Student: The target is a DUF4440 domain-containing protein from the hookworm Ancylostoma ceylanicum.

Target sequence: MTFQVRICQHNSGNTCRSWSIDFSAPHHGTRSPHKRKGTTALYSADMCSSEEARSTLKPIFDKYCKAIDEQQWNKDSILRAKLKELYPSFQAASFYDADAVLIQTGKKCVYGREAIKQELEKIENLMGKTTTKVSGEDYQMTTEFIILNVNFDTSTDKMGVVKGKTTQIWRKRNDTYLIYHEEFSFT

Starting 91-residue minibinder: MTVEVTVEAGAPLREVVEQALAALAREIAKSGDFEPDEELRREVRSIVLQLARGYRRYLGSDAELSQEEIDEFVDNTMEVLRAAEKEREAQ

In silico complex, binder last:
Amino acid sequence: MTFQVRICQHNSGNTCRSWSIDFSAPHHGTRSPHKRKGTTALYSADMCSSEEARSTLKPIFDKYCKAIDEQQWNKDSILRAKLKELYPSFQAASFYDADAVLIQTGKKCVYGREAIKQELEKIENLMGKTTTKVSGEDYQMTTEFIILNVNFDTSTDKMGVVKGKTTQIWRKRNDTYLIYHEEFSFT
Amino acid sequence: MTVEVTVEAGAPLREVVEQALAALAREIAKSGDFEPDEELRREVRSIVLQLARGYRRYLGSDAELSQEEIDEFVDNTMEVLRAAEKEREAQ
């Protein structure tokens, strides 16, 4: 379930600016996800569940991977770097559910978004700048979850190339998915 | 200008304020027609207060921001806008 927050500027220019804020339910031409998404889902219902899971999750997963790698700032985007520094919701940890678990197989288990944020920062400090390639993506879908198994190959500044596997269980939350469980290991 | 953000219904007040302010700062920076001065700072503070009030009314919540939290949001937003101005001037 989502809502909209709208911020409107009034009287910009030569007069004192004023701002109004409005909270409202989402306003879509097809408010019902069933009507538009239902039509799309009927078309997509001929896809296997793996293909549907991939089309649904891949864009979000790519943003997550970019957020992981982009904890290194980009010279051409001072604004973006500052937004990530000052607004935690733009960090990689924001892709994790509040109740998520991050597990390094046989080593440690970390519970909750704040603890996961700290763990991701620790990993980043150990590795330095990273560039991650993924392969062998395997998607499985249930009503409320998408399970992703993937191999990663990460070039790092401080540790050379680090390879491994991760299993991520993404939970449906409103109009998106968040990582509810992740277990990874290095090879 | 109009800024619109979609937020999860279960999101805590601070997260809603963050998402709204980040979107606002992005749109102000995109406009290129701003000065991160005391007048804009007062406008940002007013927006933070309105966001908190709107959240409470819309969700029926008793959540509040402390004065320290409000100051932090305002300070951070102004810091983002100053960074955006610096980026524009480097062009």

Where is the site?

Tutor: The binder's first strand pairs with target residues M1 to Q9, while its helices cover target W19 to F23 and I78 to F90. All structures and effects here are model predictions, untested by experiment.

Student: Binder Y55 rests against target F23. Would Y to H at position 55 mature affinity?

Tutor: No, predicted affinity stays about flat, so we keep the starting design. Histidine still meets F23, suggesting either ring can serve.

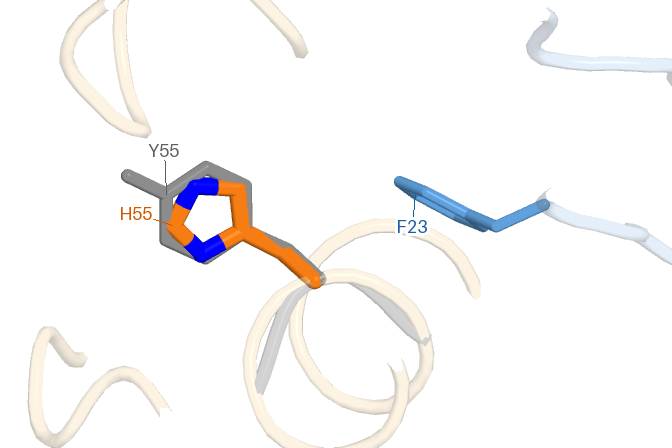
Y to H at position 55 beside target F23, with the old side chain gray, the new orange and target residues blue. Dashes in these pictures mark polar contacts in a single prediction; only those that persist from model to model count as bonds in the text.

Student: Binder V3 and V7 pair with target I7 and F3, while E8 only grazes the target. What do V to A at position 3, V to F at 7 and E to R at 8 do?

Tutor: Predicted binding strengthens greatly, making this our working design. The pairing persists, F7 adds target V5, and R8 contacts I60 and hydrogen-bonds to T176 and the D175 backbone. Both longer side chains plausibly help, though no mutation is isolated.

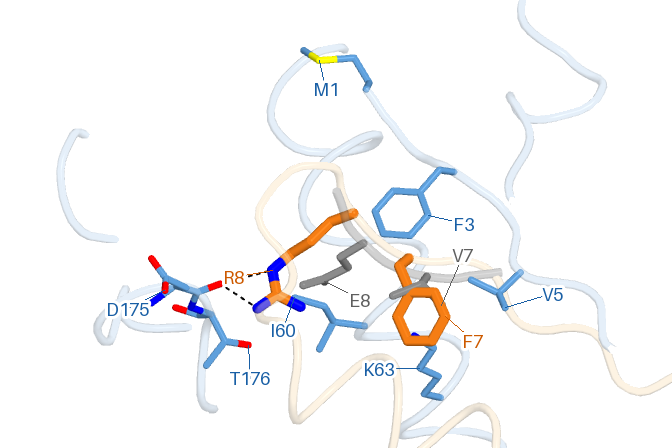
E to R at position 8 and V to F at 7, with target F3, V5, I60, D175 and T176.

Student: Binder A83 touches target I78 and K82. With A to P at position 83 alone, would binding stay the same?

Tutor: No, it is predicted to decrease. Proline makes no lasting contact, and binder E87 loses target S77. Lacking an amide hydrogen, proline probably disturbs the helix.

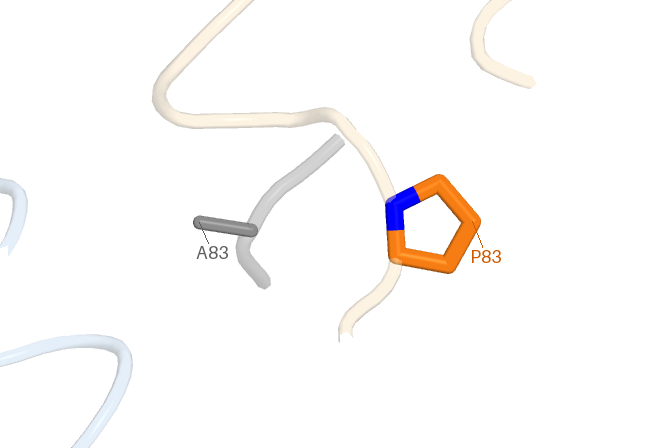
A to P at position 83, with no target residue near enough to draw.

Student: Binder E18 lies against target Y87. Does E to Q at position 18 improve affinity?

Tutor: Yes, predicted affinity rises, and we keep it. Glutamine holds Y87 and adds P88; a neutral amide may suit these rings better than a charge.

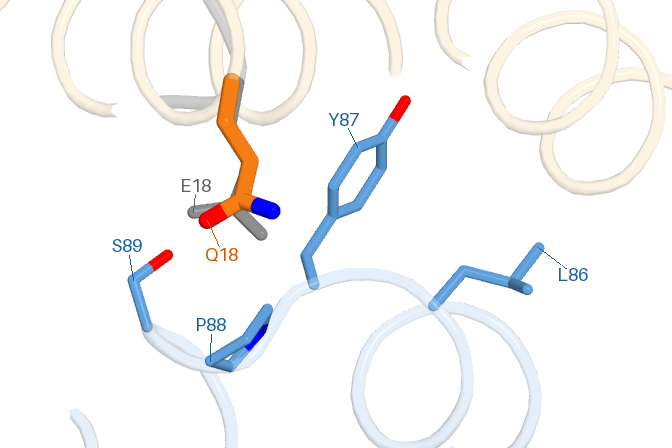
E to Q at position 18, with target Y87 and P88.

Student: Binder F7 touches target F3 and V5, and A22 touches Y87 and F90. How do F to L at position 7 and A to G at 22 affect binding?

Tutor: Predicted strength decreases. L7 loses V5, G22 hardly reaches the target, and binder R8 loses T56 and I60. Leucine may fill the space less well, but either mutation could contribute.

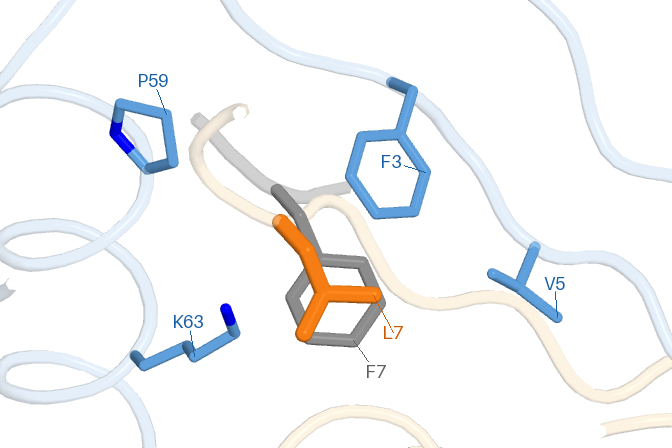
F to L at position 7, with target F3 and V5.

Student: Binder R8 engages target T56, I60, D175 and T176; E15 and L21 contribute little contact. Would binding be unchanged by R to E at position 8, E to V at 15 and L to F at 21?

Tutor: No, it is predicted to fall sharply, leaving no reliable pose. Reversing the charge near D175 is one possible cause.

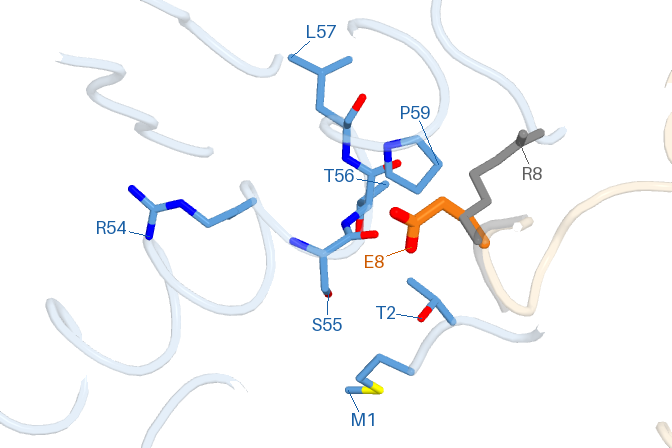
R to E at position 8, overlaid on the earlier pose near target S55, T56 and P59.

Student: Binder T2 touches target C8, and L24 touches I7 and W19. Do T to L at position 2 and L to I at 24 mature affinity?

Tutor: Yes, in the model, and both carry forward. L2 adds target R6, I24 keeps the same partners, and binder E4 gains a salt bridge to R6. Isoleucine may fit that hydrophobic patch better, but the credit is uncertain.

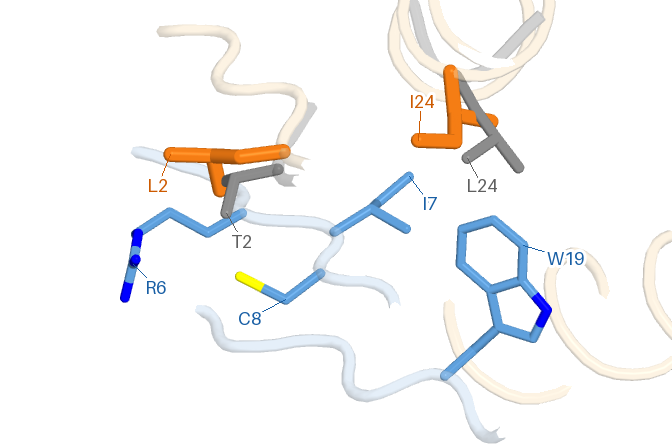
T to L at position 2 and L to I at 24, with target R6, I7, C8 and W19.

Student: Binder A11, in a loop, has no stable target contact. What is the impact of A to S at position 11?

Tutor: Predicted binding drops steeply, with no dependable pose. The contacts don't explain this.

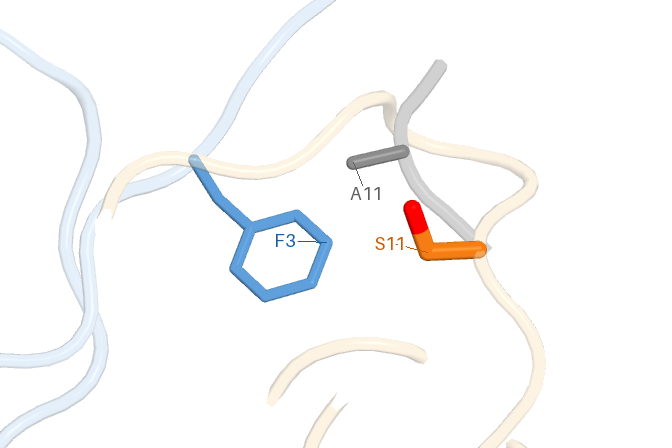
A to S at position 11, near target F3.

Student: Binder L2 touches target R6 and C8, V5 pairs with target V5, and F7 covers F3 and V5. Would binding stay level with L to T at position 2, V to L at 5 and F to L at 7?

Tutor: No, the prediction is far weaker and the pose uncertain. Leucine favors strands less than valine, so pairing may suffer, though the other mutations confound this.

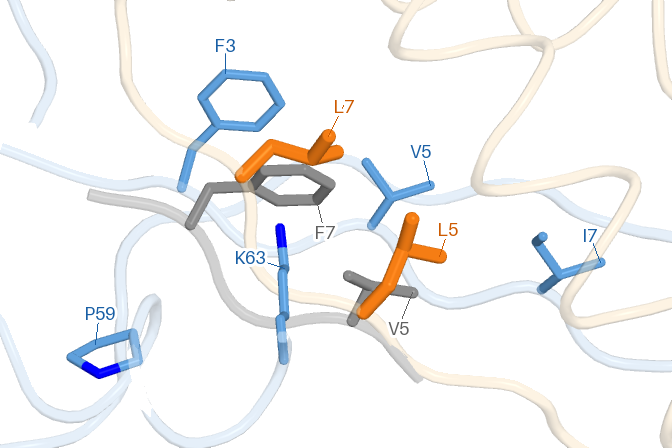
F to L at position 7 and V to L at 5, with target F3, V5 and I7.

Student: Binder R8 reaches target T56, I60, D175 and T176, and Y55 touches F23. Would R to Y at position 8 with Y to W at 55 raise affinity?

Tutor: No, modelled affinity erodes badly, and no convincing pose emerges. Tyrosine may lack arginine's flexible reach, or tryptophan may crowd F23.

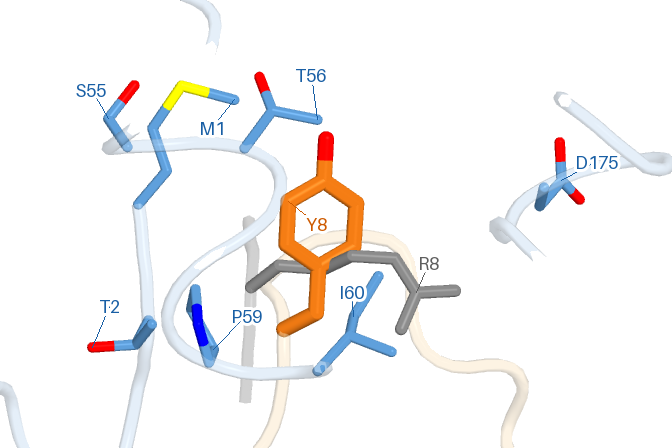
R to Y at position 8, with target T56, I60 and D175.

Student: Binder E79 forms a salt bridge with target K82 and touches L86. What does E to M at position 79 do?

Tutor: Predicted strength decreases greatly. Methionine scarcely meets either residue and cannot pair with lysine's charge, so the salt bridge probably matters.

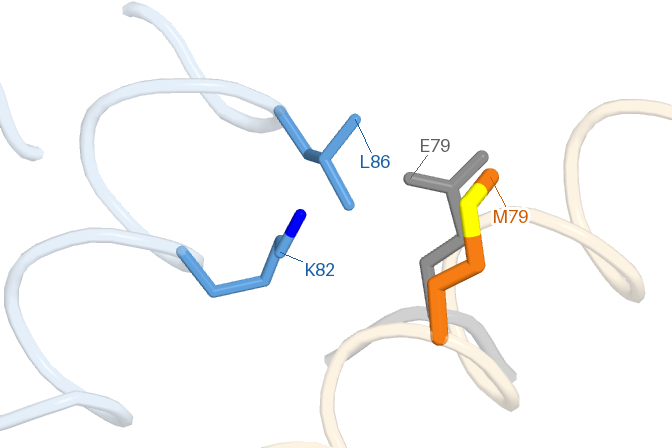
E to M at position 79, with target K82 and L86.

Student: Binder L2 contacts target R6 and C8, and A22 contacts Y87 and F90. With L to T at position 2 and A to G at 22, is binding the same?

Tutor: No, it is predicted to increase, and this becomes the working design. T2 keeps both partners. G22 makes little contact, but binder R26 gains target L83, and the T77 backbone bonds to Y87. Perhaps the helices settle differently. Both mutations earlier fared poorly alongside L7, casting suspicion on that leucine.

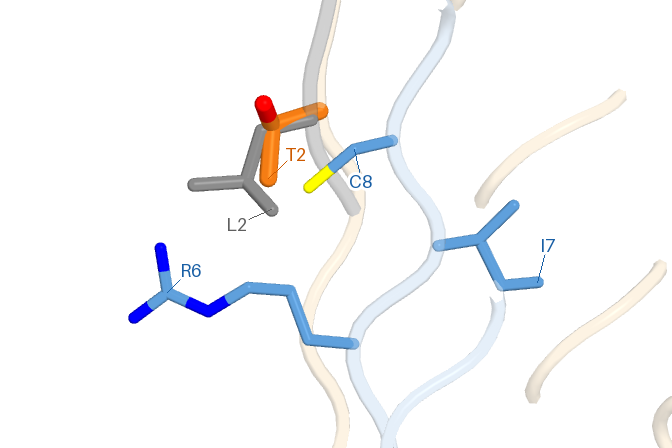
L to T at position 2, with target R6 and C8.

Student: Binder P12 touches target D175, and A29 touches L79. Do P to R at position 12 and A to L at 29 mature affinity?

Tutor: No, predicted affinity collapses, without a trustworthy pose. The loop may need proline's rigidity, or leucine may crowd L79.

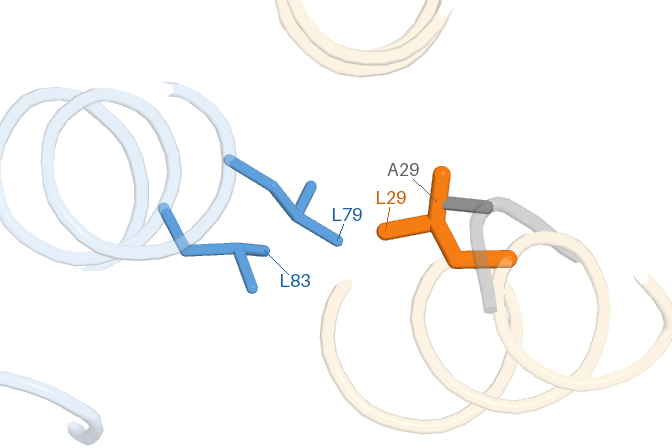
A to L at position 29, overlaid on the earlier pose near target L79 and L83.

Student: Binder E4 touches target Q4 and salt-bridges R6, while R8 bonds to the D175 backbone. How do E to D at position 4 and R to E at 8 affect binding?

Tutor: Computed strength falls heavily, and the pose is unresolved. Aspartate may be too short for R6. Every variant replacing R8 fails similarly, though always with other mutations.

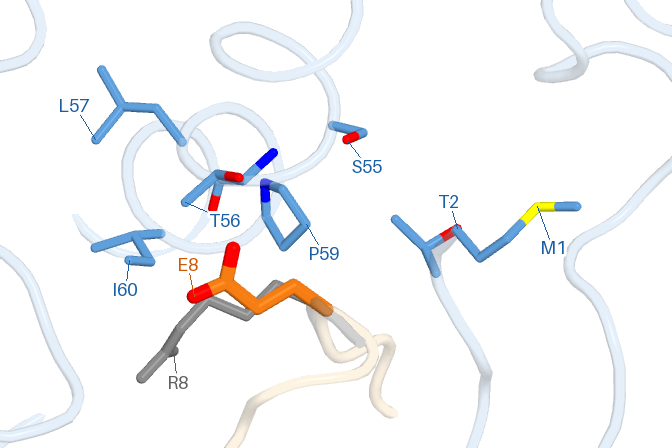
R to E at position 8, overlaid on the earlier pose near target T56, P59 and I60.

Student: Binder T6 contacts target Q4, P59 and K63; T77 hydrogen-bonds to Y87, and E87 to S77, I78 and L79. Would binding be unchanged by T to W at position 6, T to I at 77 and E to M at 87?

Tutor: No, a large decrease is predicted, with no credible pose. Lost side-chain hydrogen bonds or tryptophan's bulk could be responsible.

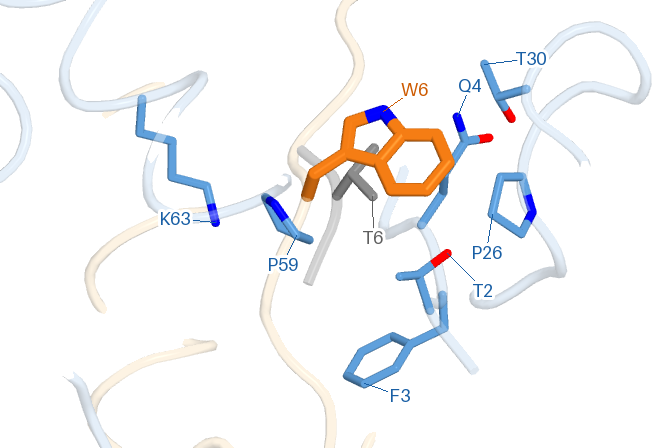
T to W at position 6, overlaid on the earlier pose near target Q4, P59 and K63.

Student: Binder F7 covers target F3 and V5; R26 salt-bridges E70 and touches L83 and F90. Do F to L at position 7 and R to Y at 26 improve affinity?

Tutor: No, predicted affinity erodes severely. Y26 keeps L83 and F90 but trades the salt bridge for a hydrogen bond to target R80. L7 again loses V5, and binder R8 loses T56 and I60. Both mutations may hurt.

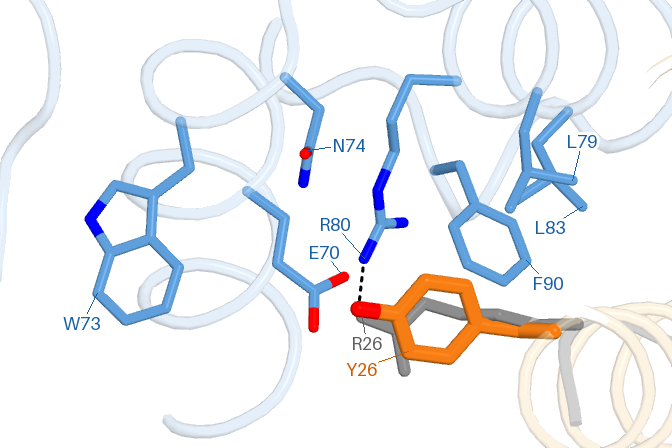
R to Y at position 26, with target E70, R80, L83 and F90.

Student: Which design is best overall?

Tutor: The working design, predicted to bind far better than the start. It carries A3, F7, R8, Q18, G22 and I24.

Final sequence: MTAEVTFRAGAPLREVVQQALGAIAREIAKSGDFEPDEELRREVRSIVLQLARGYRRYLGSDAELSQEEIDEFVDNTMEVLRAAEKEREAQ

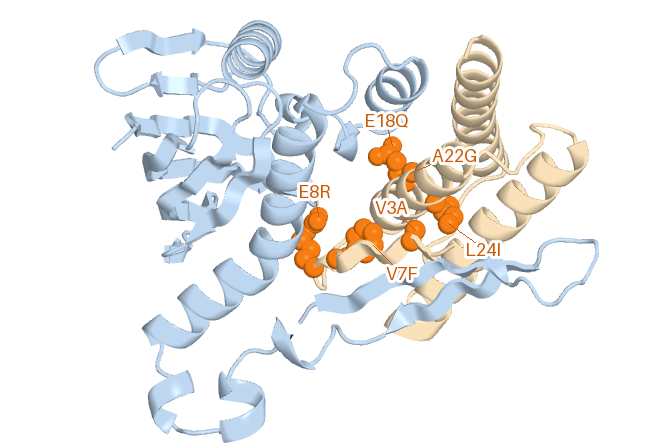
The final complex, with target pale blue, binder pale orange and side chains differing from the start as orange spheres.

Student: What does this target want from a binder?

Tutor: The predictions favor a strand paired along target M1 to Q9, with aromatic F7 over target F3 and V5, and long, positive R8 reaching toward D175. Hydrophobic binder residues I24, I47 and L51 cover the target's I7, W19 and I21 patch, and a ring at 55 meets F23. Neutral glutamine is preferred to glutamate at 18.

Binder E79 opposite target K82 is the best-supported charge pair. Binder E4, R26 and E43 pair with target R6, E70 and R17, while binder T77 and E87 supply hydrogen bonds.

The predictions disfavor serine at 11, methionine at 79 and proline at 83. Combined mutations also argue, less directly, against leucine at 7, replacing R8, and added bulk at 6 or 29.